The target was a PTS EIIB type-1 domain-containing protein.

Target sequence: MGFFDKVKTAFNRPSATEISASASDQHDGKTAELIRVCLEALGGQENIAGPVQVAMTRVRVEVLNPERINREQLKASGLLGHMVIGDTVVHLLAGDQAAELAKGLQS

Starting minibinder: SMSLKEVIKKVAKIFREELGLPVWLGVSFILDYKYYAGDRERARSDAEQFFKDAKVSEKIREKIIKILEELNQ

Co-folded model of the target and the binder:
Amino acid sequence: MGFFDKVKTAFNRPSATEISASASDQHDGKTAELIRVCLEALGGQENIAGPVQVAMTRVRVEVLNPERINREQLKASGLLGHMVIGDTVVHLLAGDQAAELAKGLQS
Amino acid sequence: SMSLKEVIKKVAKIFREELGLPVWLGVSFILDYKYYAGDRERARSDAEQFFKDAKVSEKIREKIIKILEELNQ
Repeated sequence: MGFFDKVKTAFNRPSATEISASASDQHDGKTAELIRVCLEALGGQENIAGPVQVAMTRVRVEVLNPERINREQLKASGLLGHMVIGDTVVHLLAGDQAAELAKGLQS
Repeated sequence: SMSLKEVIKKVAKIFREELGLPVWLGVSFILDYKYYAGDRERARSDAEQFFKDAKVSEKIREKIIKILEELNQ
């Protein structure tokens, strides 16, 4: 299954409103772990500069100190991908978890 | 308008060959543009923020945005 197919599959899940109670319990557990790992890998809450921005599949985070980014941990986090752009901006490809990830990273 | 497959081919070529960037970044913008629930202005704004962050030339930004806007019009 190629990268494109993996991202399309993430878009095809049911609406959160329609299944929020049951999906919330399952997503909360996996999403909470993703948030924790990404926050650690980005150097902690104190390393996040300004608002966390989100698209449907991707989160944009600016950091204060890019040397605190743990790329190996991001690679192992369950993200579909990540990329550091312009030294201090990190894009996190999270698929259908992007909105919840962004909320968890925002303080 | 172009099919999703045609848009992916064009954007992937630009990302790989002209920008030196991972194809999955380009694919993510295409999918946001295709499937973002009726909010293309936000999808366009997000792409433009990325082009600023990555210092993509205005010529290449316009080329990519034009391709994205041809998707399922």

All structures and binding outcomes here were computed, and none was checked by experiment.

## Design 1: A54->R

When A54->R was introduced into the starting binder, predicted binding declined. A54, in the binder's third helix, only grazed target I85, and arginine did no more. The contacts left the decline unexplained, though a charged side chain may be a poor neighbor for isoleucine.

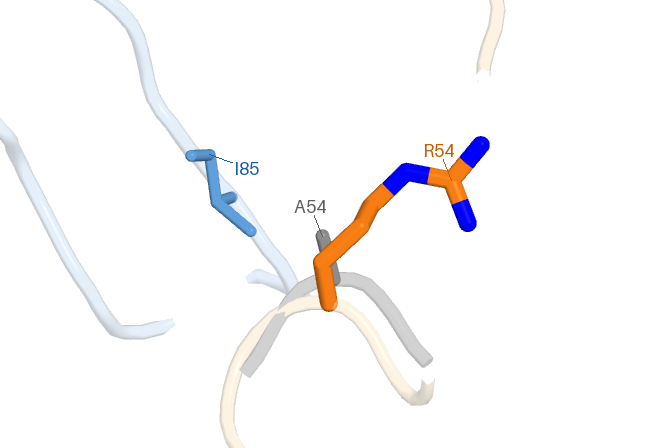
A54->R beside target I85, with the old side chain gray, the new one orange and the target's residues blue. Here and below, any dashes link polar atoms that lie close in one sampled model; the text follows the consensus of the predictions, so the two can differ.

## Design 2: F29->L

Putting F29->L into the second helix raised predicted affinity sharply. Phenylalanine had rested against target R58, whereas leucine hardly reached it. Binder D32 now lay against target M56 and hydrogen-bonded to its backbone, and binder D53 gained a hydrogen bond to target H91. Removing the ring probably let these polar groups settle closer, showing how a smaller residue can help its neighbors. This design became the parent.

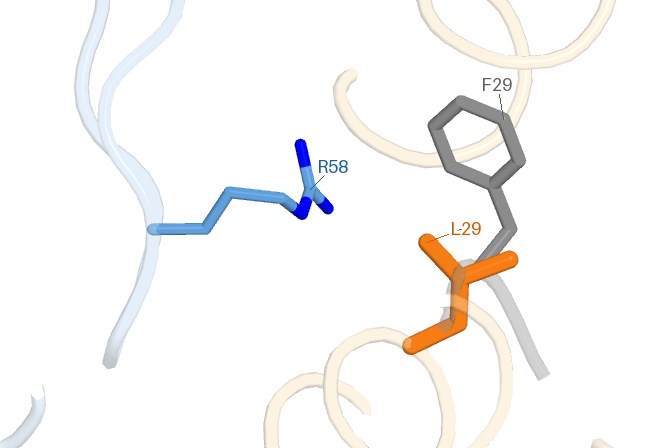
F29->L with target R58.

## Design 3: L4->E/D53->R

Computationally, the binder carrying L4->E/D53->R bound far less favorably than the parent. No reliable binding mode emerged. L4, in the first helix, had lacked a steady target contact, but D53, in the third, had formed a salt bridge with target R60, touched V89 and hydrogen-bonded to H91. Placing a positive charge opposite R60 was the likelier cause, although neither mutation was tested alone.

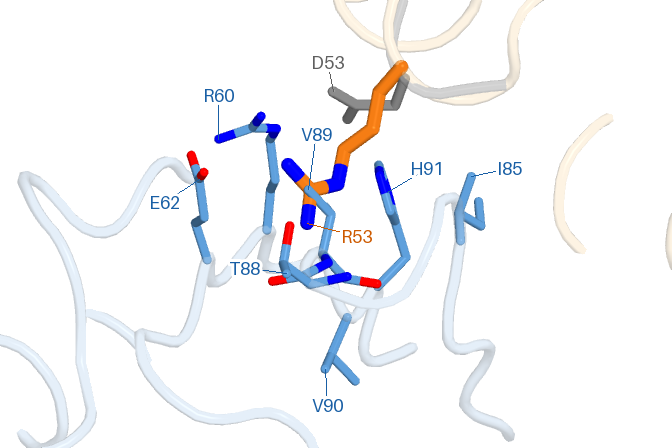
D53->R laid onto the parent's pose, near target R60, V89 and H91.

## Design 4: V27->E/Y35->R

With V27->E/Y35->R, predicted binding deteriorated severely. The binder could no longer be placed with confidence. Yet in the parent's second helix, V27 had no lasting target contact and Y35 merely brushed target M56. Such sparse contacts explained little, but two new charges may have disturbed the helix's own packing.

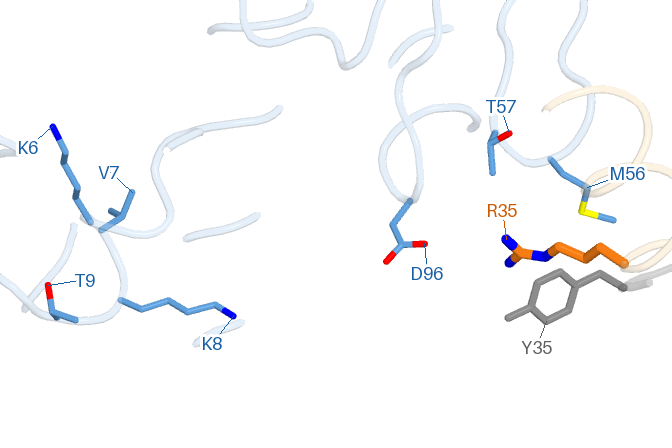
Y35->R near target V7, M56 and T57.

## Design 5: K9->E/A37->G/D46->N

When K9->E/A37->G/D46->N entered the parent, modelled binding improved. Position 9 in the first helix and position 37 in a loop made no steady target contact before or after. In the third helix, D46 had leaned on target A55, while the neutral asparagine lightly touched V54, A55 and R58. Shedding a charge beside nonpolar residues may have helped, but the credit could not be divided. All three mutations were carried forward.

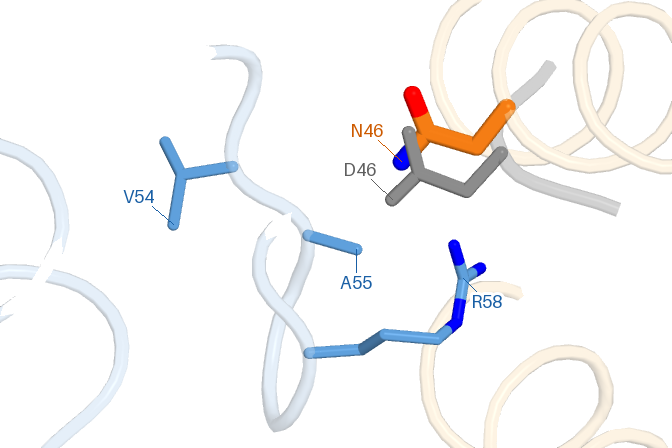
D46->N with target V54, A55 and R58.

## Design 6: P22->A/D32->N/D53->I

Putting P22->A/D32->N/D53->I into the binder caused a large fall in expected affinity. The complex had no dependable arrangement. P22, in a binder loop, had sat against target M83, while D32 and D53 had formed salt bridges with target R58 and R60, respectively. Neutralizing both aspartates plausibly removed the attraction to these arginines, and losing proline may also have loosened the loop.

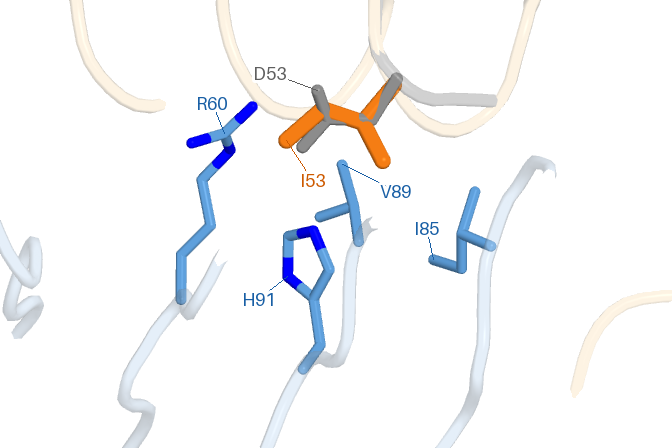
D53->I laid onto the parent's pose, near target R60, I85, V89 and H91.

## Design 7: L31->M/D32->I

The binder carrying L31->M/D32->I was computed to bind much less favorably than the parent. In the second helix, L31 had nestled against target V7 and F11, but methionine only skimmed M56. Isoleucine at 32 touched target A55 and M56, yet could supply neither aspartate's salt bridge to R58 nor its hydrogen bond to the M56 backbone.

Binder W24 gained contact with target R58, but binder Y36 and D53 lost their hydrogen bonds to the M56 backbone and H91, respectively. New nonpolar contacts apparently could not replace the polar network.

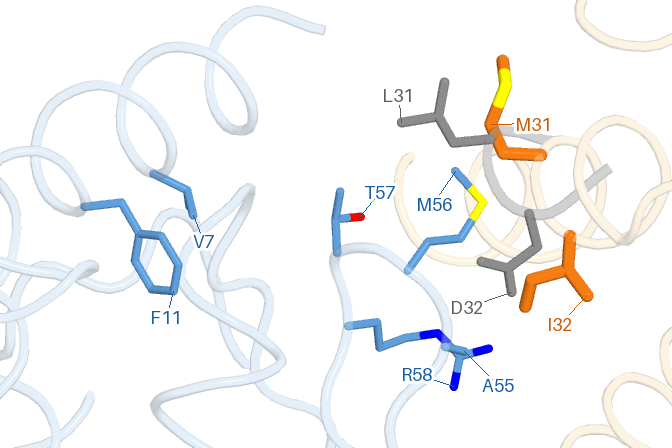
L31->M/D32->I with target V7, F11, A55, M56 and R58.

## Design 8: L31->P

With L31->P, predicted binding weakened. Leucine's contacts with target V7 and F11 gave way to proline's with M56 and T57. Binder F50 picked up target H91, but binder D32 lost its salt bridge to R58. Proline lacks the backbone hydrogen that a helix needs, so it may have distorted the turn holding D32.

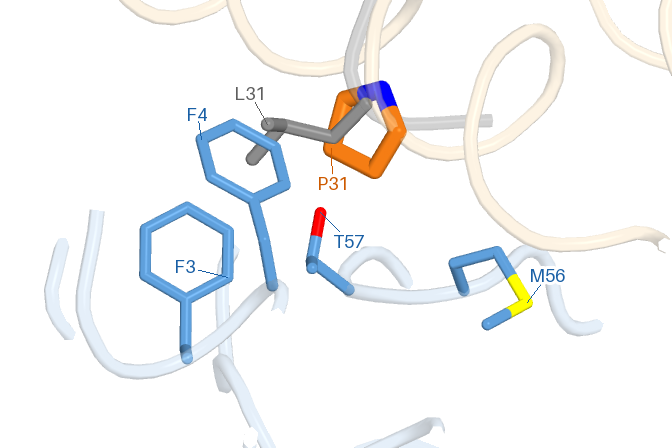
L31->P with target F3, F4, M56 and T57, the parent laid onto the new pose.

## Design 9: I8->A/L25->R

When I8->A/L25->R was introduced, modelled binding dropped steeply. No convincing complex formed. I8, in the first helix, had touched target F4, and L25, in the second, had lain against target M83 and H91. Alanine removed nonpolar bulk, while arginine brought a charge to a largely nonpolar patch near target R58. Either could have been responsible.

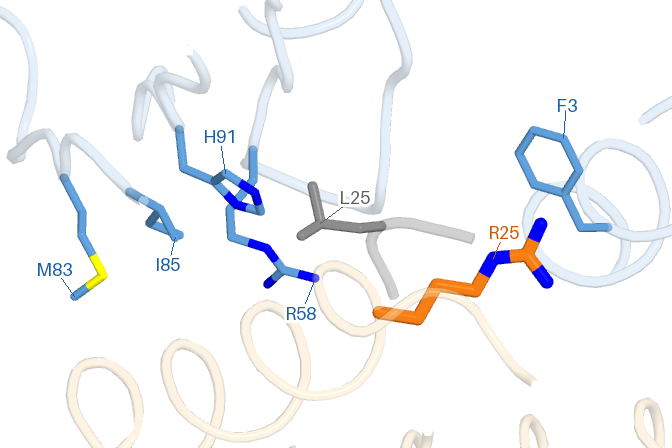
L25->R near target R58, M83, I85 and H91.

## Design 10: L29->R/D32->N

Putting L29->R/D32->N into the second helix lowered predicted affinity greatly. The binder's placement became uncertain. L29 had been just within reach of target R58, and D32 had paired with that arginine and the M56 backbone. Together, the mutations added a positive charge and removed a negative one beside R58, probably turning attraction into repulsion.

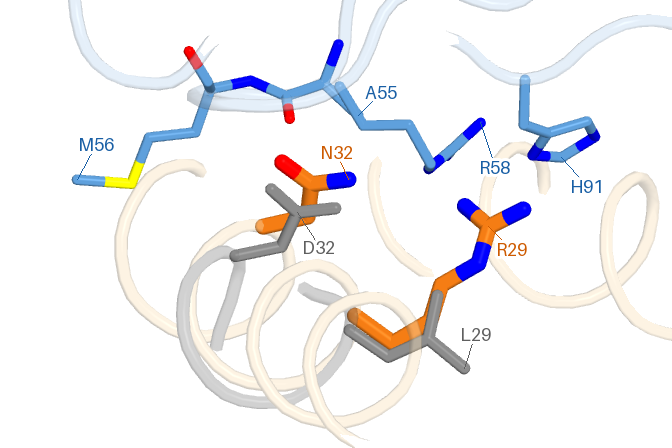
L29->R/D32->N near target A55, M56, R58 and H91.

## Design 11: L29->V/Y35->Q/F50->Y

Computationally, the binder carrying L29->V/Y35->Q/F50->Y compared very poorly with the parent. It found no well-defined position on the target. L29 had grazed target R58, Y35 had covered F11 and M56, and F50, in the third helix, had met I85. Valine suits helices less well than leucine, glutamine gives up an aromatic surface, and tyrosine adds a hydroxyl that is costly to bury. Their separate effects remained unknown.

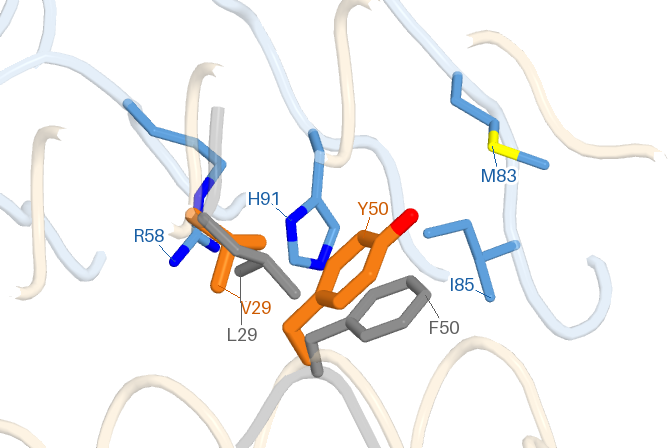
L29->V/F50->Y near target R58, M83, I85 and H91.

## Design 12: Y36->N/F50->L

With Y36->N/F50->L, predicted binding improved. In the binder's loop, Y36 had touched target A55 and M56 and hydrogen-bonded to the M56 backbone, whereas asparagine simply rested against M56. Leucine at 50 exchanged phenylalanine's firmer contact with target I85 for light touches on I85 and H91. Binder Y35 also left M56.

These thinner contacts did not explain the gain, though smaller side chains may have eased crowding. The pair was carried forward in the new parent.

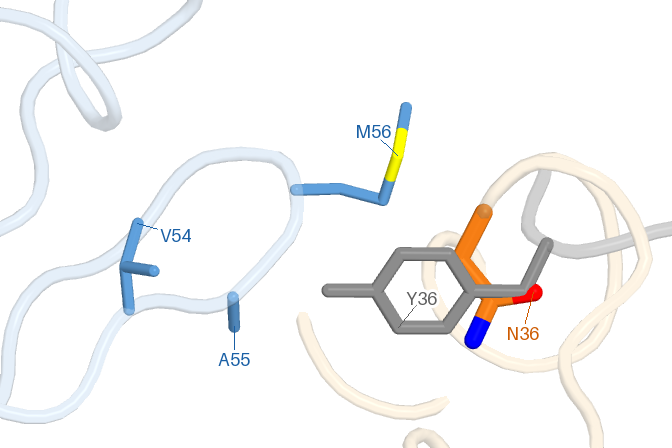
Y36->N with target V54, A55 and M56.

## Design 13: W24->F/Q49->W

When W24->F/Q49->W was added, modelled binding declined heavily. W24, in the second helix, had spread across target G81, H82, M83, H91 and L93. The smaller phenylalanine reached F3 but let go of M83 and H91. In the third helix, Q49 had lain along target R60, whereas tryptophan met Q53 and V54.

Binder N46 gained contact with target A55 and a backbone hydrogen bond with R58, but binder L25 lost H91. Reduced coverage of the target's strands probably outweighed the gains.

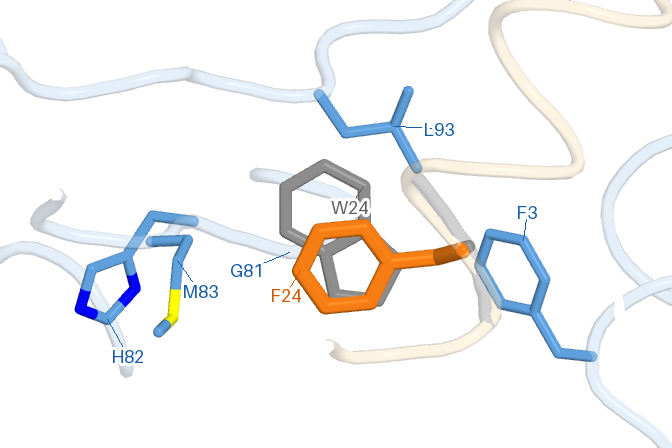
W24->F with target F3, G81, H82, M83 and L93, the parent laid onto the new pose.

## Design 14: A54->L

Putting A54->L into the binder left expected affinity about the same. Leucine made fuller contact with target I85 than alanine had, but binder L25 lost target H91, perhaps cancelling the benefit. Position 54 seemed to tolerate nonpolar bulk better than it had tolerated arginine. The parent was retained.

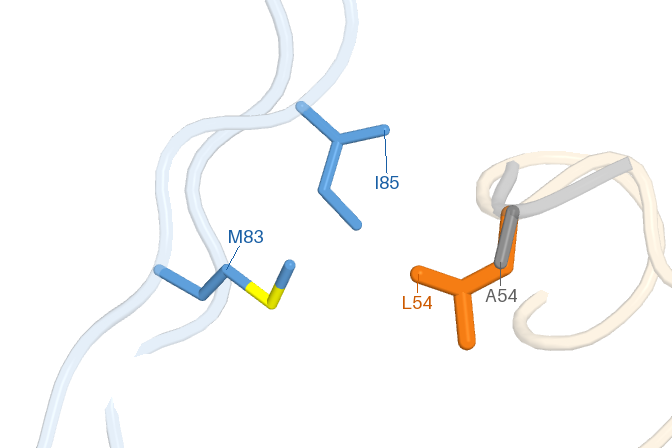
A54->L with target M83 and I85, the parent laid onto the new pose.

## Design 15: N46->D/D53->T

The binder carrying N46->D/D53->T was computed to bind far less well than the parent. No trustworthy pose resulted. N46 had only brushed target V54, A55 and R58, and earlier parents had accommodated aspartate there. Suspicion therefore fell mainly on D53->T, since the neutral threonine could not maintain the salt bridge to target R60 and might also miss H91.

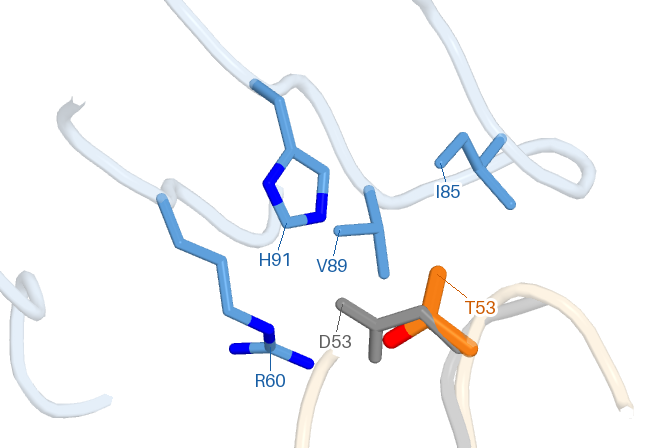
D53->T laid onto the parent's pose, near target R60, I85, V89 and H91.

## Design 16: N46->E/L50->I

With N46->E/L50->I, predicted binding deteriorated markedly. Glutamate settled against target A55, replacing asparagine's lighter touches. Isoleucine pressed against target R58 and H91, where leucine had skimmed I85 and H91. Binder W24 and L25 both lost H91, and D32 lost its hydrogen bond to the M56 backbone. The restored charge or the altered branching may have nudged the second helix out of place.

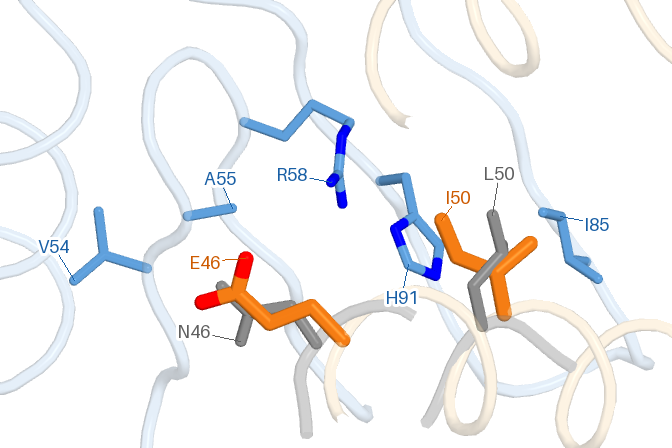
N46->E/L50->I with target V54, A55, R58, I85 and H91.

## What the predictions favored

Design 12 was the best overall, combining K9->E/F29->L/Y36->N/A37->G/D46->N/F50->L. It had a confidently modelled interface and was predicted to bind far better than the starting binder.

Final sequence: SMSLKEVIEKVAKIFREELGLPVWLGVSLILDYKYNGGDRERARSNAEQLFKDAKVSEKIREKIIKILEELNQ

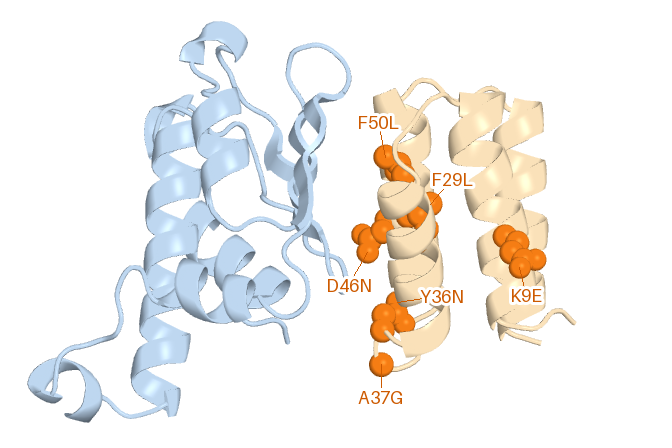
The final complex, with the target pale blue, the binder pale orange and the side chains that differ from the start as orange spheres.

The predictions favored nonpolar coverage of the target's strands: a broad aromatic at binder W24 spanning target G81, H82, M83, H91 and L93, leucine at 25 against M83 and H91, and proline at 22 beside M83.

Polar contacts completed the interface. Binder D53 paired with target R60 and H91, Q49 lay along R60, and S28 hydrogen-bonded to R58. Binder D32 held the backbone of target M56, with N36 alongside, though its earlier salt bridge to R58 was not evident in the final model. Every design replacing D32 or D53 fared far worse, always with other mutations present, so the predictions supported keeping both aspartates.

Moderate size was favored nearby, most clearly with leucine at binder position 29. Leucine at 50 and asparagine at 36 and 46 had support only in combinations, and extra bulk at 54 brought no predicted gain. The predictions argued against positive charges facing target R58 or R60, arginine beside the M83 and I85 patch, and proline within the binder's second helix.